Interviewer: What surface does this antibody Fv cover?

Designer: A largely helical face of a bacterial YgjP-like metallopeptidase domain-containing protein, where hydrophobic side chains lie among charged ones and adjoining loops. All structures and binding effects here are computed, not measured.

Interviewer: The target sequence is: MMFSKKHYLQNKLKAKEIILESLIFFAALYGVKYKKVAIRNQRTRWGSCSKSGNLNFNYKVAFLPKLQRDYVIVHEVCHLIEFNHSKRFWAQVERTIPNYKEIKKQVRSTTLVM

The starting Fv is: VH: QVQLQESGPGLVKPSETLSLTCTVSGFSVSSAVLHWVRQAPGKGLEWLGVIAGLAMTYYNTPFTSRLTISVDTSKNQFSLKLSSVTAADTAVYYCARQTTSGIDHWGQGTLVTVSS VL: EIVLTQSPDFQSVTPKEKVTITCRASQSVSYYLHWYQQKPDQSPKLLIKHASTLQSGIPSRFSGSGSGTDFTLTINSLEAEDAATYYCQQVQSIRITFGQGTKLEIK

Here is the predicted structure of the unmutated complex.
């Protein structure tokens, strides 16, 4: 899929709706609260979570296949519980994405540039 | 201890509004995924709707014009209102909490009979 | 909407037999499928989560398999207490759905 500045502007609101719906669902499912969420057009990251609970998502997350999109969102939600990539963190991810190792590889092989 | 308990009238007249409340303890309604599910006598489980994060409600399509799910955070309760009921709405009504492990806690269920 | 179709609707079974119940989804639900057991006059009880993970406290004679659209609940060496109705449930969507149920009776 070609990702231009025009594509971002045309799809920003739709992407925000898709991402927020999934985020609200998984945050509630894990029983956690985030402070702020922002939708970005970044070249280097799918998502991030600050120690204070501020979440950021690349709008391109909305165009990933559903399981990959859910994985990115769950990954950041789980940082509200474990702020590192320890065994405990991955155990949290596994509760909703049992094949996360495969999905993680698929997401990492997807190019954010363009 | 996580608990959910349905309450409300067991008998409702046709064309009136069925109103039920689920009182929860051991967790907050404000950060949970909460369902209403019903079961007509001798029939299967029928999902009615869900509320997530206080503001995100979704209703099963046949019920969108008749069903309202709402939350009272001060009482740690969520409620169901089903308008214009008929005998087909006679069922056991369950409230339920969904977590990452599926629906891990159900209320006991309350039978509501719509007498014609 | 994701429709779940179980098979069979009803089965009369003999203790110690192997029982297989299927659940087919109208579109992929990945591993987001759970199985519940419901005995008469009781609330449903979670048996299996994420297609194949046994819930704590559930006997090891229960197992689940599948992903995507086709799922199976298996009871190895059925016991009399397993007479119940079994439901699959998808959680791929916040709009959950249940299969129509499979009733097992002991004969």
């Amino acid at each position: 899929m070609m990702f231009s500045k025009k594509h971002y502007l045309q799809n920003k609101l739709k992407a925000k709706e898709i991402i927020l719906e999934s985020l609200i669902f998984f945050a509630a499912l894990y029983g956690v609260k985030y402070k702020k969420v922002a939708i970005r057009n970044q070249r280097t990251r799918w998502g991030s979570c600050s120690k204070s609970g501020n979440l950021n998502f690349n709008y391109k997350v909305a165009f990933l296949p559903k399981l990959q999109r859910d994985y990115v969102i769950v990954h950041e939600v789980c940082h509200l519980i474990e702020f590192n990539h320890s065994k405990r963190f991955w155990a949290q991810v596994e509760r909703t994405i049992p094949n996360y190792k495969e999905i993680k590889k698929q997401v990492r092989s997807t190019t954010l540039v363009m | 201890q996580v608990q959910l308990q349905e309450s409300g009238p067991g008998l409702v007249k046709p064309s009136e509004t069925l109103s039920l409340t689920c009182t929860v303890s051991g967790f907050s309604v404000s950060s949970a995924v909460l369902h209403w599910v019903r079961q007509a006598p001798g029939k299967g489980l029928e999902w009615l709707g869900v509320i997530a994060g206080l503001a995100m409600t979704y209703y099963n399509t046949p019920f969108t014009s008749r069903l309202t799910i709402s939350v009272d955070t001060s009482k740690n309760q969520f409620s169901l209102k089903l308008s214009s009921v008929t005998a087909a709405d006679t069922a056991v009504y369950y409230c339920a909490r969904q977590t990452t492990s599926g629906i891990d806690h159900w209320g006991q269920g309350t039978l509501v009979t719509v007498s014609s | 909407e994701i429709v779940l179709t179980q098979s069979p609707d009803f089965q009369s079974v003999t203790p110690k037999e192997k029982v297989t119940i299927t659940c087919r989804a109208s579109q992929s639900v990945s591993y987001y499928l759970h199985w519940y057991q419901q005995k008469p006059d009781q609330s449903p009880k979670l048996l299996i989560k994420h297609a194949s993970t046994l819930q704590s406290g559930i006997p090891s004679r229960f197992s689940g398999s599948g992903s995507g659209t086709d799922f199976t609940l298996t009871i190895n060496s059925l016991e009399a207490e397993d007479a119940a109705t079994y439901y699959c449930q998808q959680v791929q969507s916040i709009r959950i759905t249940f299969g129509q149920g499979t009733k097992l009776e002991i004969k």

Where do they meet?

Designer: HC and LC mark the binder's heavy and light chains, each numbered sequentially. HC V33 rests on target F25, A28 and L29, with CDR-H2 beside target E21 and I24. HC T100 spans target L29, Y30, R95 and T96, while CDR-L1 reaches target L67 and the loop around P98.

Interviewer: What does HC S31L do?

Designer: It is predicted to impair binding. This CDR-H1 serine grazes target A28, G31 and K33. With leucine the Fv cannot be placed reliably, so crowding is only a guess. The start remains the incumbent, the best design so far.

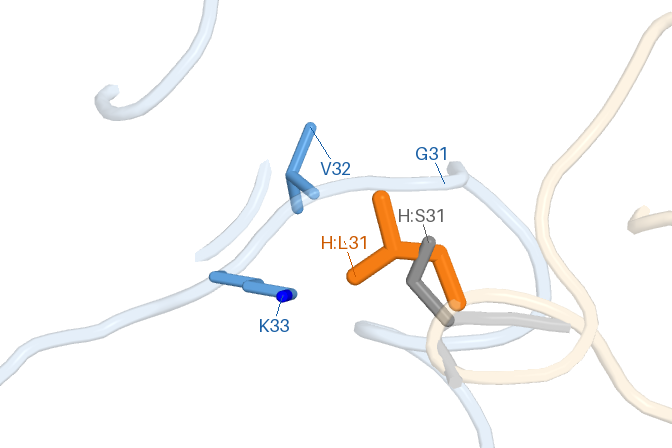
HC S31L is overlaid on the earlier pose, with the old side chain gray, the new one orange and target G31, V32 and K33 blue. Only one of the repeated predictions is pictured each time, with dashes for its possible hydrogen bonds; the text follows the consensus of the predictions, so the two can differ.

Interviewer: And HC M56L?

Designer: This replacement is predicted to improve binding greatly, giving a new incumbent. In CDR-H2, leucine keeps methionine's contacts with target E21 and I24 and adds F25, while HC A55 settles against target I24. Leucine's shape seems to fit this helix better.

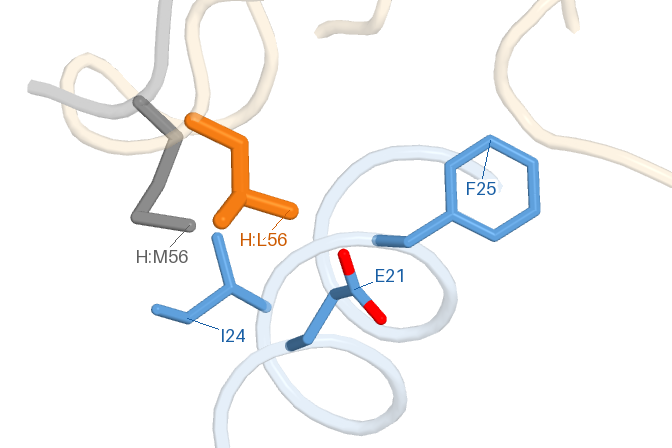
HC M56L is shown beside target E21, I24 and F25.

Interviewer: What about HC Y58K + LC I94L?

Designer: Predicted binding is essentially unchanged, so the incumbent stays. Lysine trades tyrosine's hydrogen bond and packing with target E21 for a salt bridge. The CDR-L3 leucine keeps target F25 and adds E21, but the packing gained with HC M56L disappears. Gains and losses may cancel.

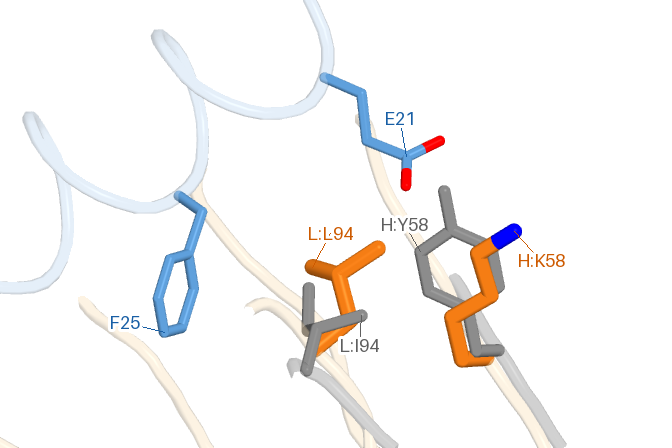
HC Y58K + LC I94L appears with target E21 and F25.

Interviewer: HC A32R + LC S30K?

Designer: The pair is predicted to impair binding severely. The original alanine lightly brushes target A28, and the serine target L67. The variant has no dependable placement, and either long, positive side chain could be responsible.

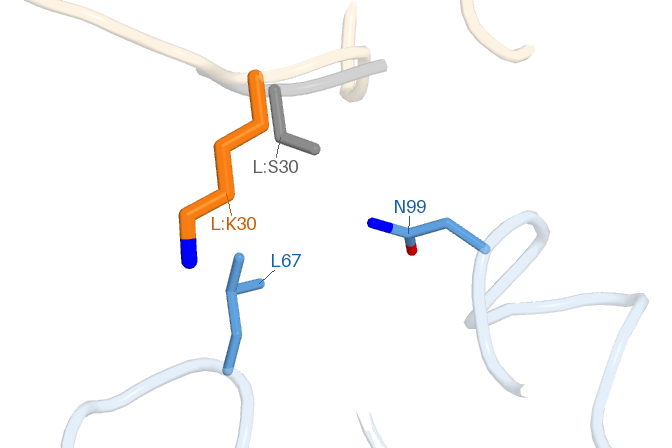
LC S30K is superimposed on the earlier pose near target L67 and N99.

Interviewer: How does HC A55E + LC I94R fare?

Designer: It is predicted to improve binding, and both replacements carry forward. Arginine retains isoleucine's contact with target F25 and forms salt bridges to E21 and D70, despite the target's positive K66 nearby. Glutamate touches target I24 less than alanine does, and HC A52 gains target F25. The salt bridges are a plausible cause, though neither replacement is isolated.

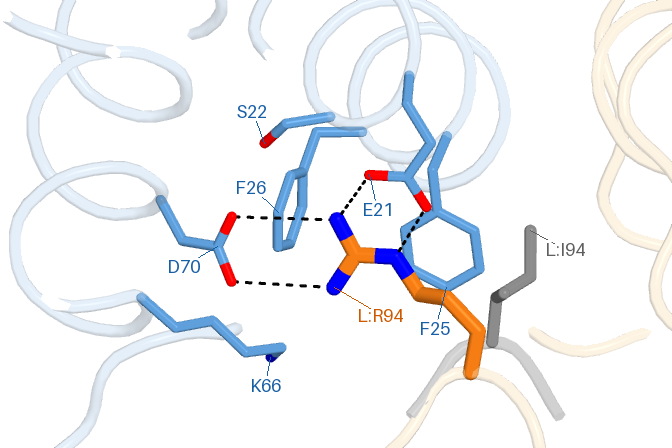
LC I94R is drawn among target E21, F25, K66 and D70.

Interviewer: And HC S31F + HC Q98I?

Designer: Together they are predicted to impair binding sharply. Phenylalanine adds target K33 to serine's contact with G31, while isoleucine in CDR-H3 largely gives up glutamine's hold on target L29. LC contacts also rearrange, so the cause is uncertain.

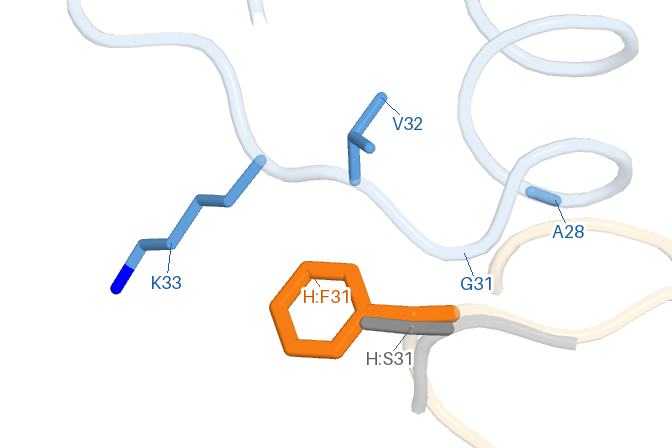
HC S31F is shown with target A28, G31 and K33.

Interviewer: HC S31K + HC L54G?

Designer: This variant is predicted to impair binding greatly. Serine sits against target G31, whereas lysine only skims it and A28. HC position 54 has no lasting target contact either way, yet HC T100 loses its packing with target L29, Y30 and R95. The disturbance apparently spreads to CDR-H3.

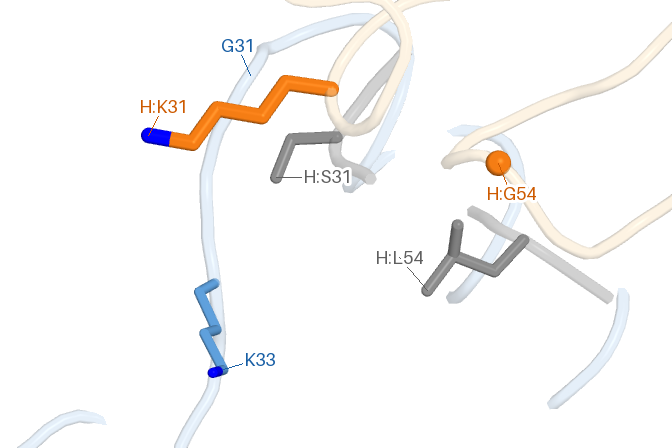
HC S31K + HC L54G appears with target G31 and K33.

Interviewer: What about HC Y58A + LC H50I?

Designer: That combination is predicted to impair binding severely. Alanine removes tyrosine's hydrogen bond and packing with target E21. In CDR-L2, histidine rests on target P98, whereas isoleucine merely brushes R95. LC Y32 also loses target L67, and LC Q92 its hydrogen bond to target K66. Losses on both chains probably contribute.

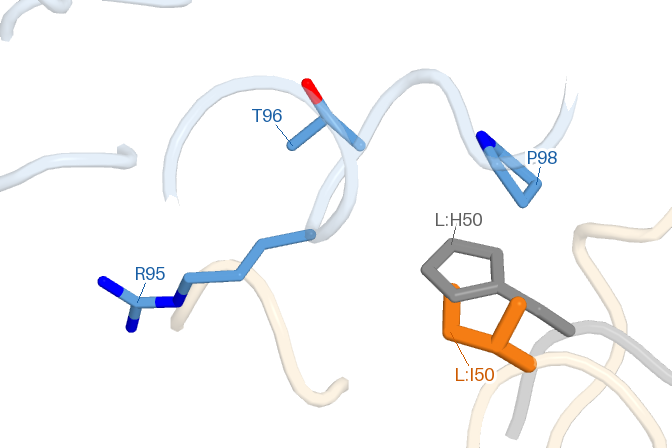
LC H50I is shown near target R95, T96 and P98.

Interviewer: What happens with HC E55L + HC Q98W?

Designer: These replacements are predicted to impair binding heavily. Where glutamate grazes target I24, leucine's backbone hydrogen-bonds to target E21. Tryptophan extends beyond glutamine's partner, target L29, to F25 and A28. However, the Fv sits differently, perhaps displaced by the large ring, so these contacts are not simple additions.

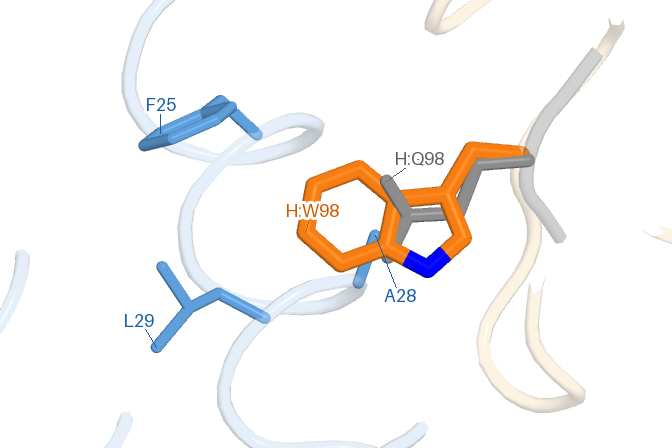
HC Q98W appears with target F25, A28 and L29, the old binder overlaid on the new pose.

Interviewer: And HC S31K alone?

Designer: It is predicted to impair binding greatly. Serine lies against target G31, but lysine yields no trustworthy placement, so it does damage without HC L54G. With leucine and phenylalanine also appearing in poorer variants, limited room seems likelier than charge alone.

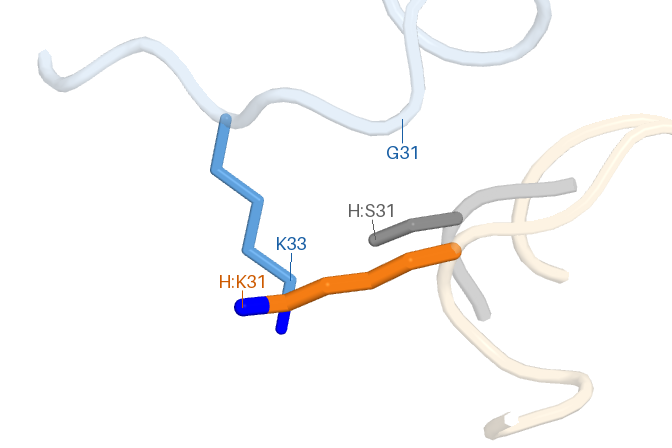
HC S31K is overlaid on the earlier pose beside target G31 and K33.

Interviewer: LC H50I + LC R94Y?

Designer: The pair is predicted to impair binding. Isoleucine keeps histidine's contact with target P98. Tyrosine lies against target E21, S22 and F25 and hydrogen-bonds to the S22 backbone, but arginine's salt bridges vanish, as does LC Q92's bond to target K66. Losing the charge may matter, though LC H50I could contribute.

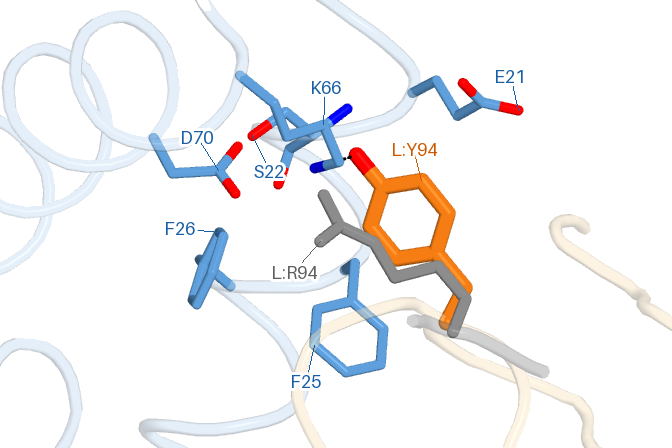
LC R94Y is drawn among target E21, S22, F25 and D70.

Interviewer: How does HC A32Y + LC S30L fare?

Designer: It is predicted to impair binding sharply. Tyrosine loses alanine's light touch on target A28, while leucine meets target L67 where serine only grazes N99. The Fv shifts, taking HC A52 off target F25, and LC Y32 and H50 off target P98. The new contact apparently cannot compensate.

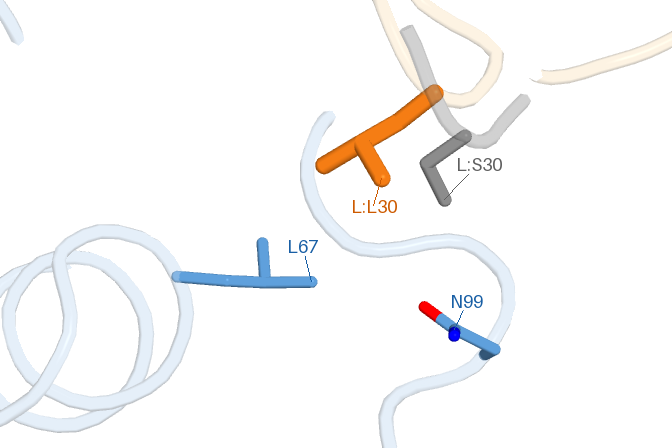
LC S30L is shown with target L67 and N99.

Interviewer: What does LC Y32F do?

Designer: Removing that hydroxyl is predicted to impair binding severely. Tyrosine rests on target L67 and P98 and hydrogen-bonds to the T96 backbone. Phenylalanine cannot make that bond, a possible explanation, but its modelled position is too uncertain to say more.

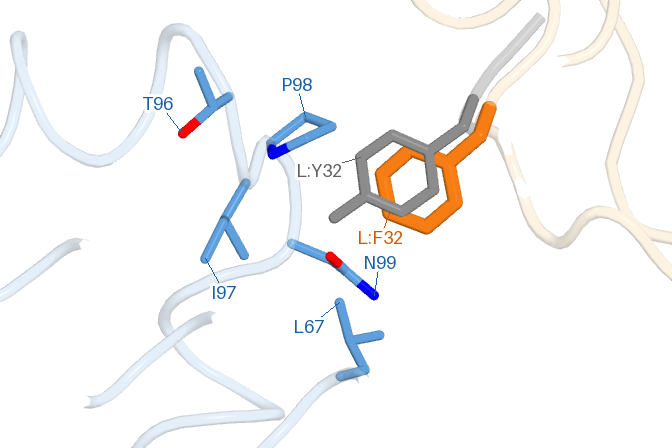
LC Y32F is superimposed on the earlier pose near target L67, T96 and P98.

Interviewer: And HC L56T?

Designer: Threonine is predicted to impair binding. Leucine covers target E21, I24 and F25, while threonine only skims E21 and I24. LC R94 gains a hydrogen bond and LC Q92 loses one. Threonine is probably too short and polar for this patch.

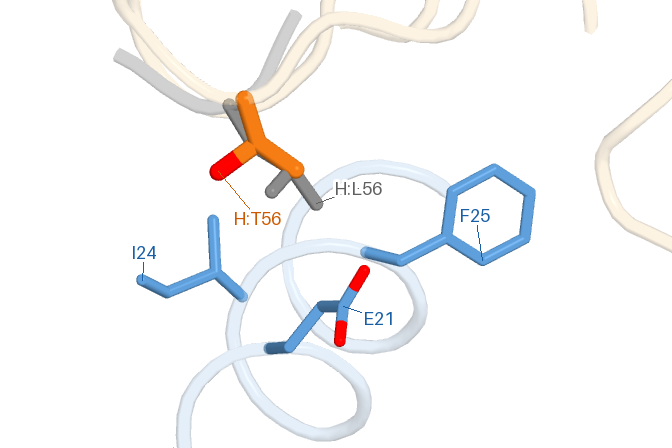
HC L56T appears beside target E21, I24 and F25.

Interviewer: HC G53L?

Designer: This replacement is predicted to impair binding heavily. Glycine just brushes target I24 and A28, and leucine leaves the complex unresolved in the prediction. There may be no room for a side chain, or the loop may need glycine's flexibility.

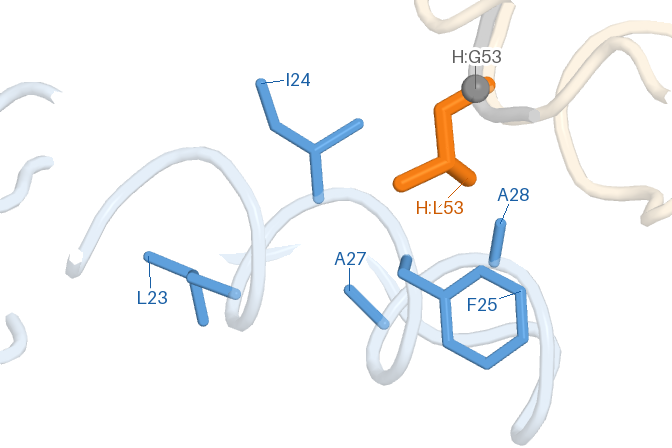
HC G53L is overlaid on the earlier pose near target I24, F25 and A28.

Interviewer: What about HC L54A + LC Q92Y?

Designer: It is predicted to improve binding and becomes the incumbent. Tyrosine keeps glutamine's backbone hydrogen bond to target K66 and adds packing against K66 and L67. LC R94 gains a hydrogen bond to target S22, while LC Y32 loses its bond to target T96. Neither residue at HC 54 has a lasting target contact, so the ring is the likelier cause, though it is not isolated.

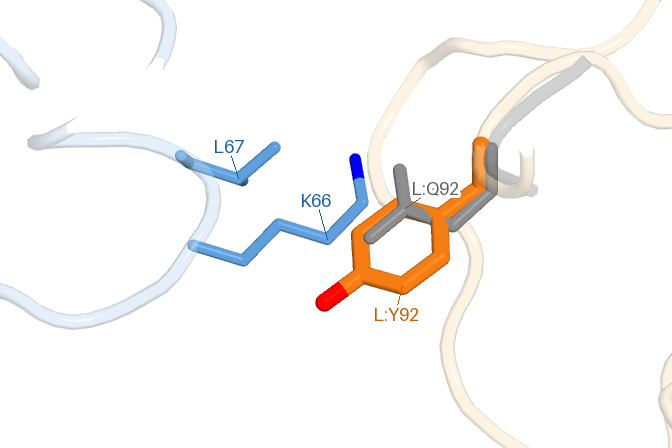
LC Q92Y is shown with target K66 and L67.

Interviewer: And HC A32D + LC Y32F?

Designer: Together they are predicted to impair binding greatly. Alanine grazes target A28 and tyrosine rests on target L67 and P98, but the variant cannot be positioned reliably. The incumbent already lacks the bond to target T96, so losing it cannot explain this result. Either replacement could be responsible.

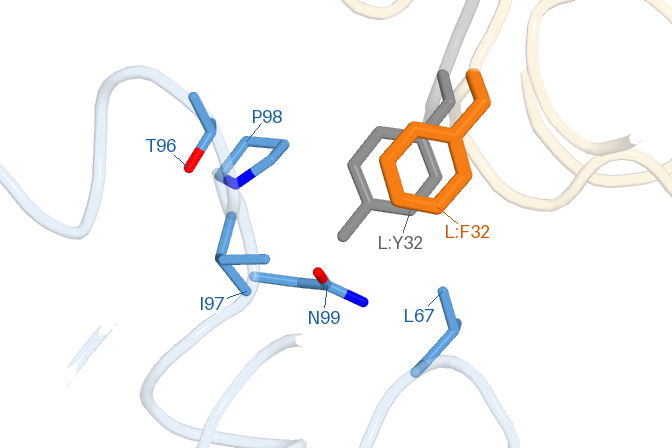
LC Y32F is laid over the earlier pose beside target L67, T96 and P98.

Interviewer: Which design ranks highest overall?

Designer: HC L54A + HC A55E + HC M56L + LC Q92Y + LC I94R, which is predicted to improve binding greatly over the start, with a confidently modelled interface. Its sequence is: VH: QVQLQESGPGLVKPSETLSLTCTVSGFSVSSAVLHWVRQAPGKGLEWLGVIAGAELTYYNTPFTSRLTISVDTSKNQFSLKLSSVTAADTAVYYCARQTTSGIDHWGQGTLVTVSS VL: EIVLTQSPDFQSVTPKEKVTITCRASQSVSYYLHWYQQKPDQSPKLLIKHASTLQSGIPSRFSGSGSGTDFTLTINSLEAEDAATYYCQQVYSRRITFGQGTKLEIK

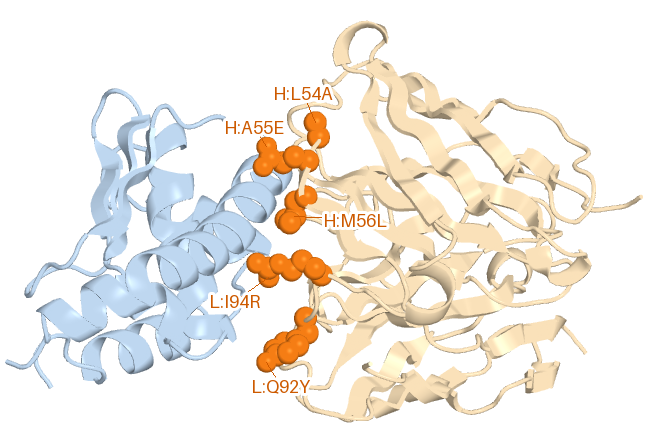
The final complex shows the target in pale blue, the binder in pale orange and the replaced side chains as orange spheres.

Interviewer: What does this target want from a binder?

Designer: The predictions favor hydrophobic cover over target I24, F25 and L29, especially leucine at HC 56, alongside HC V33 and A52. They favor arginine at LC 94 between target E21 and D70, and tyrosine at LC 92 against target K66 and L67, though each arrives with a second replacement. HC Y58 supplies a polar partner for target E21, HC Q98 and T100 hold target L29, and LC Y32 and H50 meet target P98.

They also favor keeping HC 31 and 53 small, and probably HC 32. They disfavor bulk at those positions, a short polar residue at HC 56 and removal of the LC Y32 hydroxyl.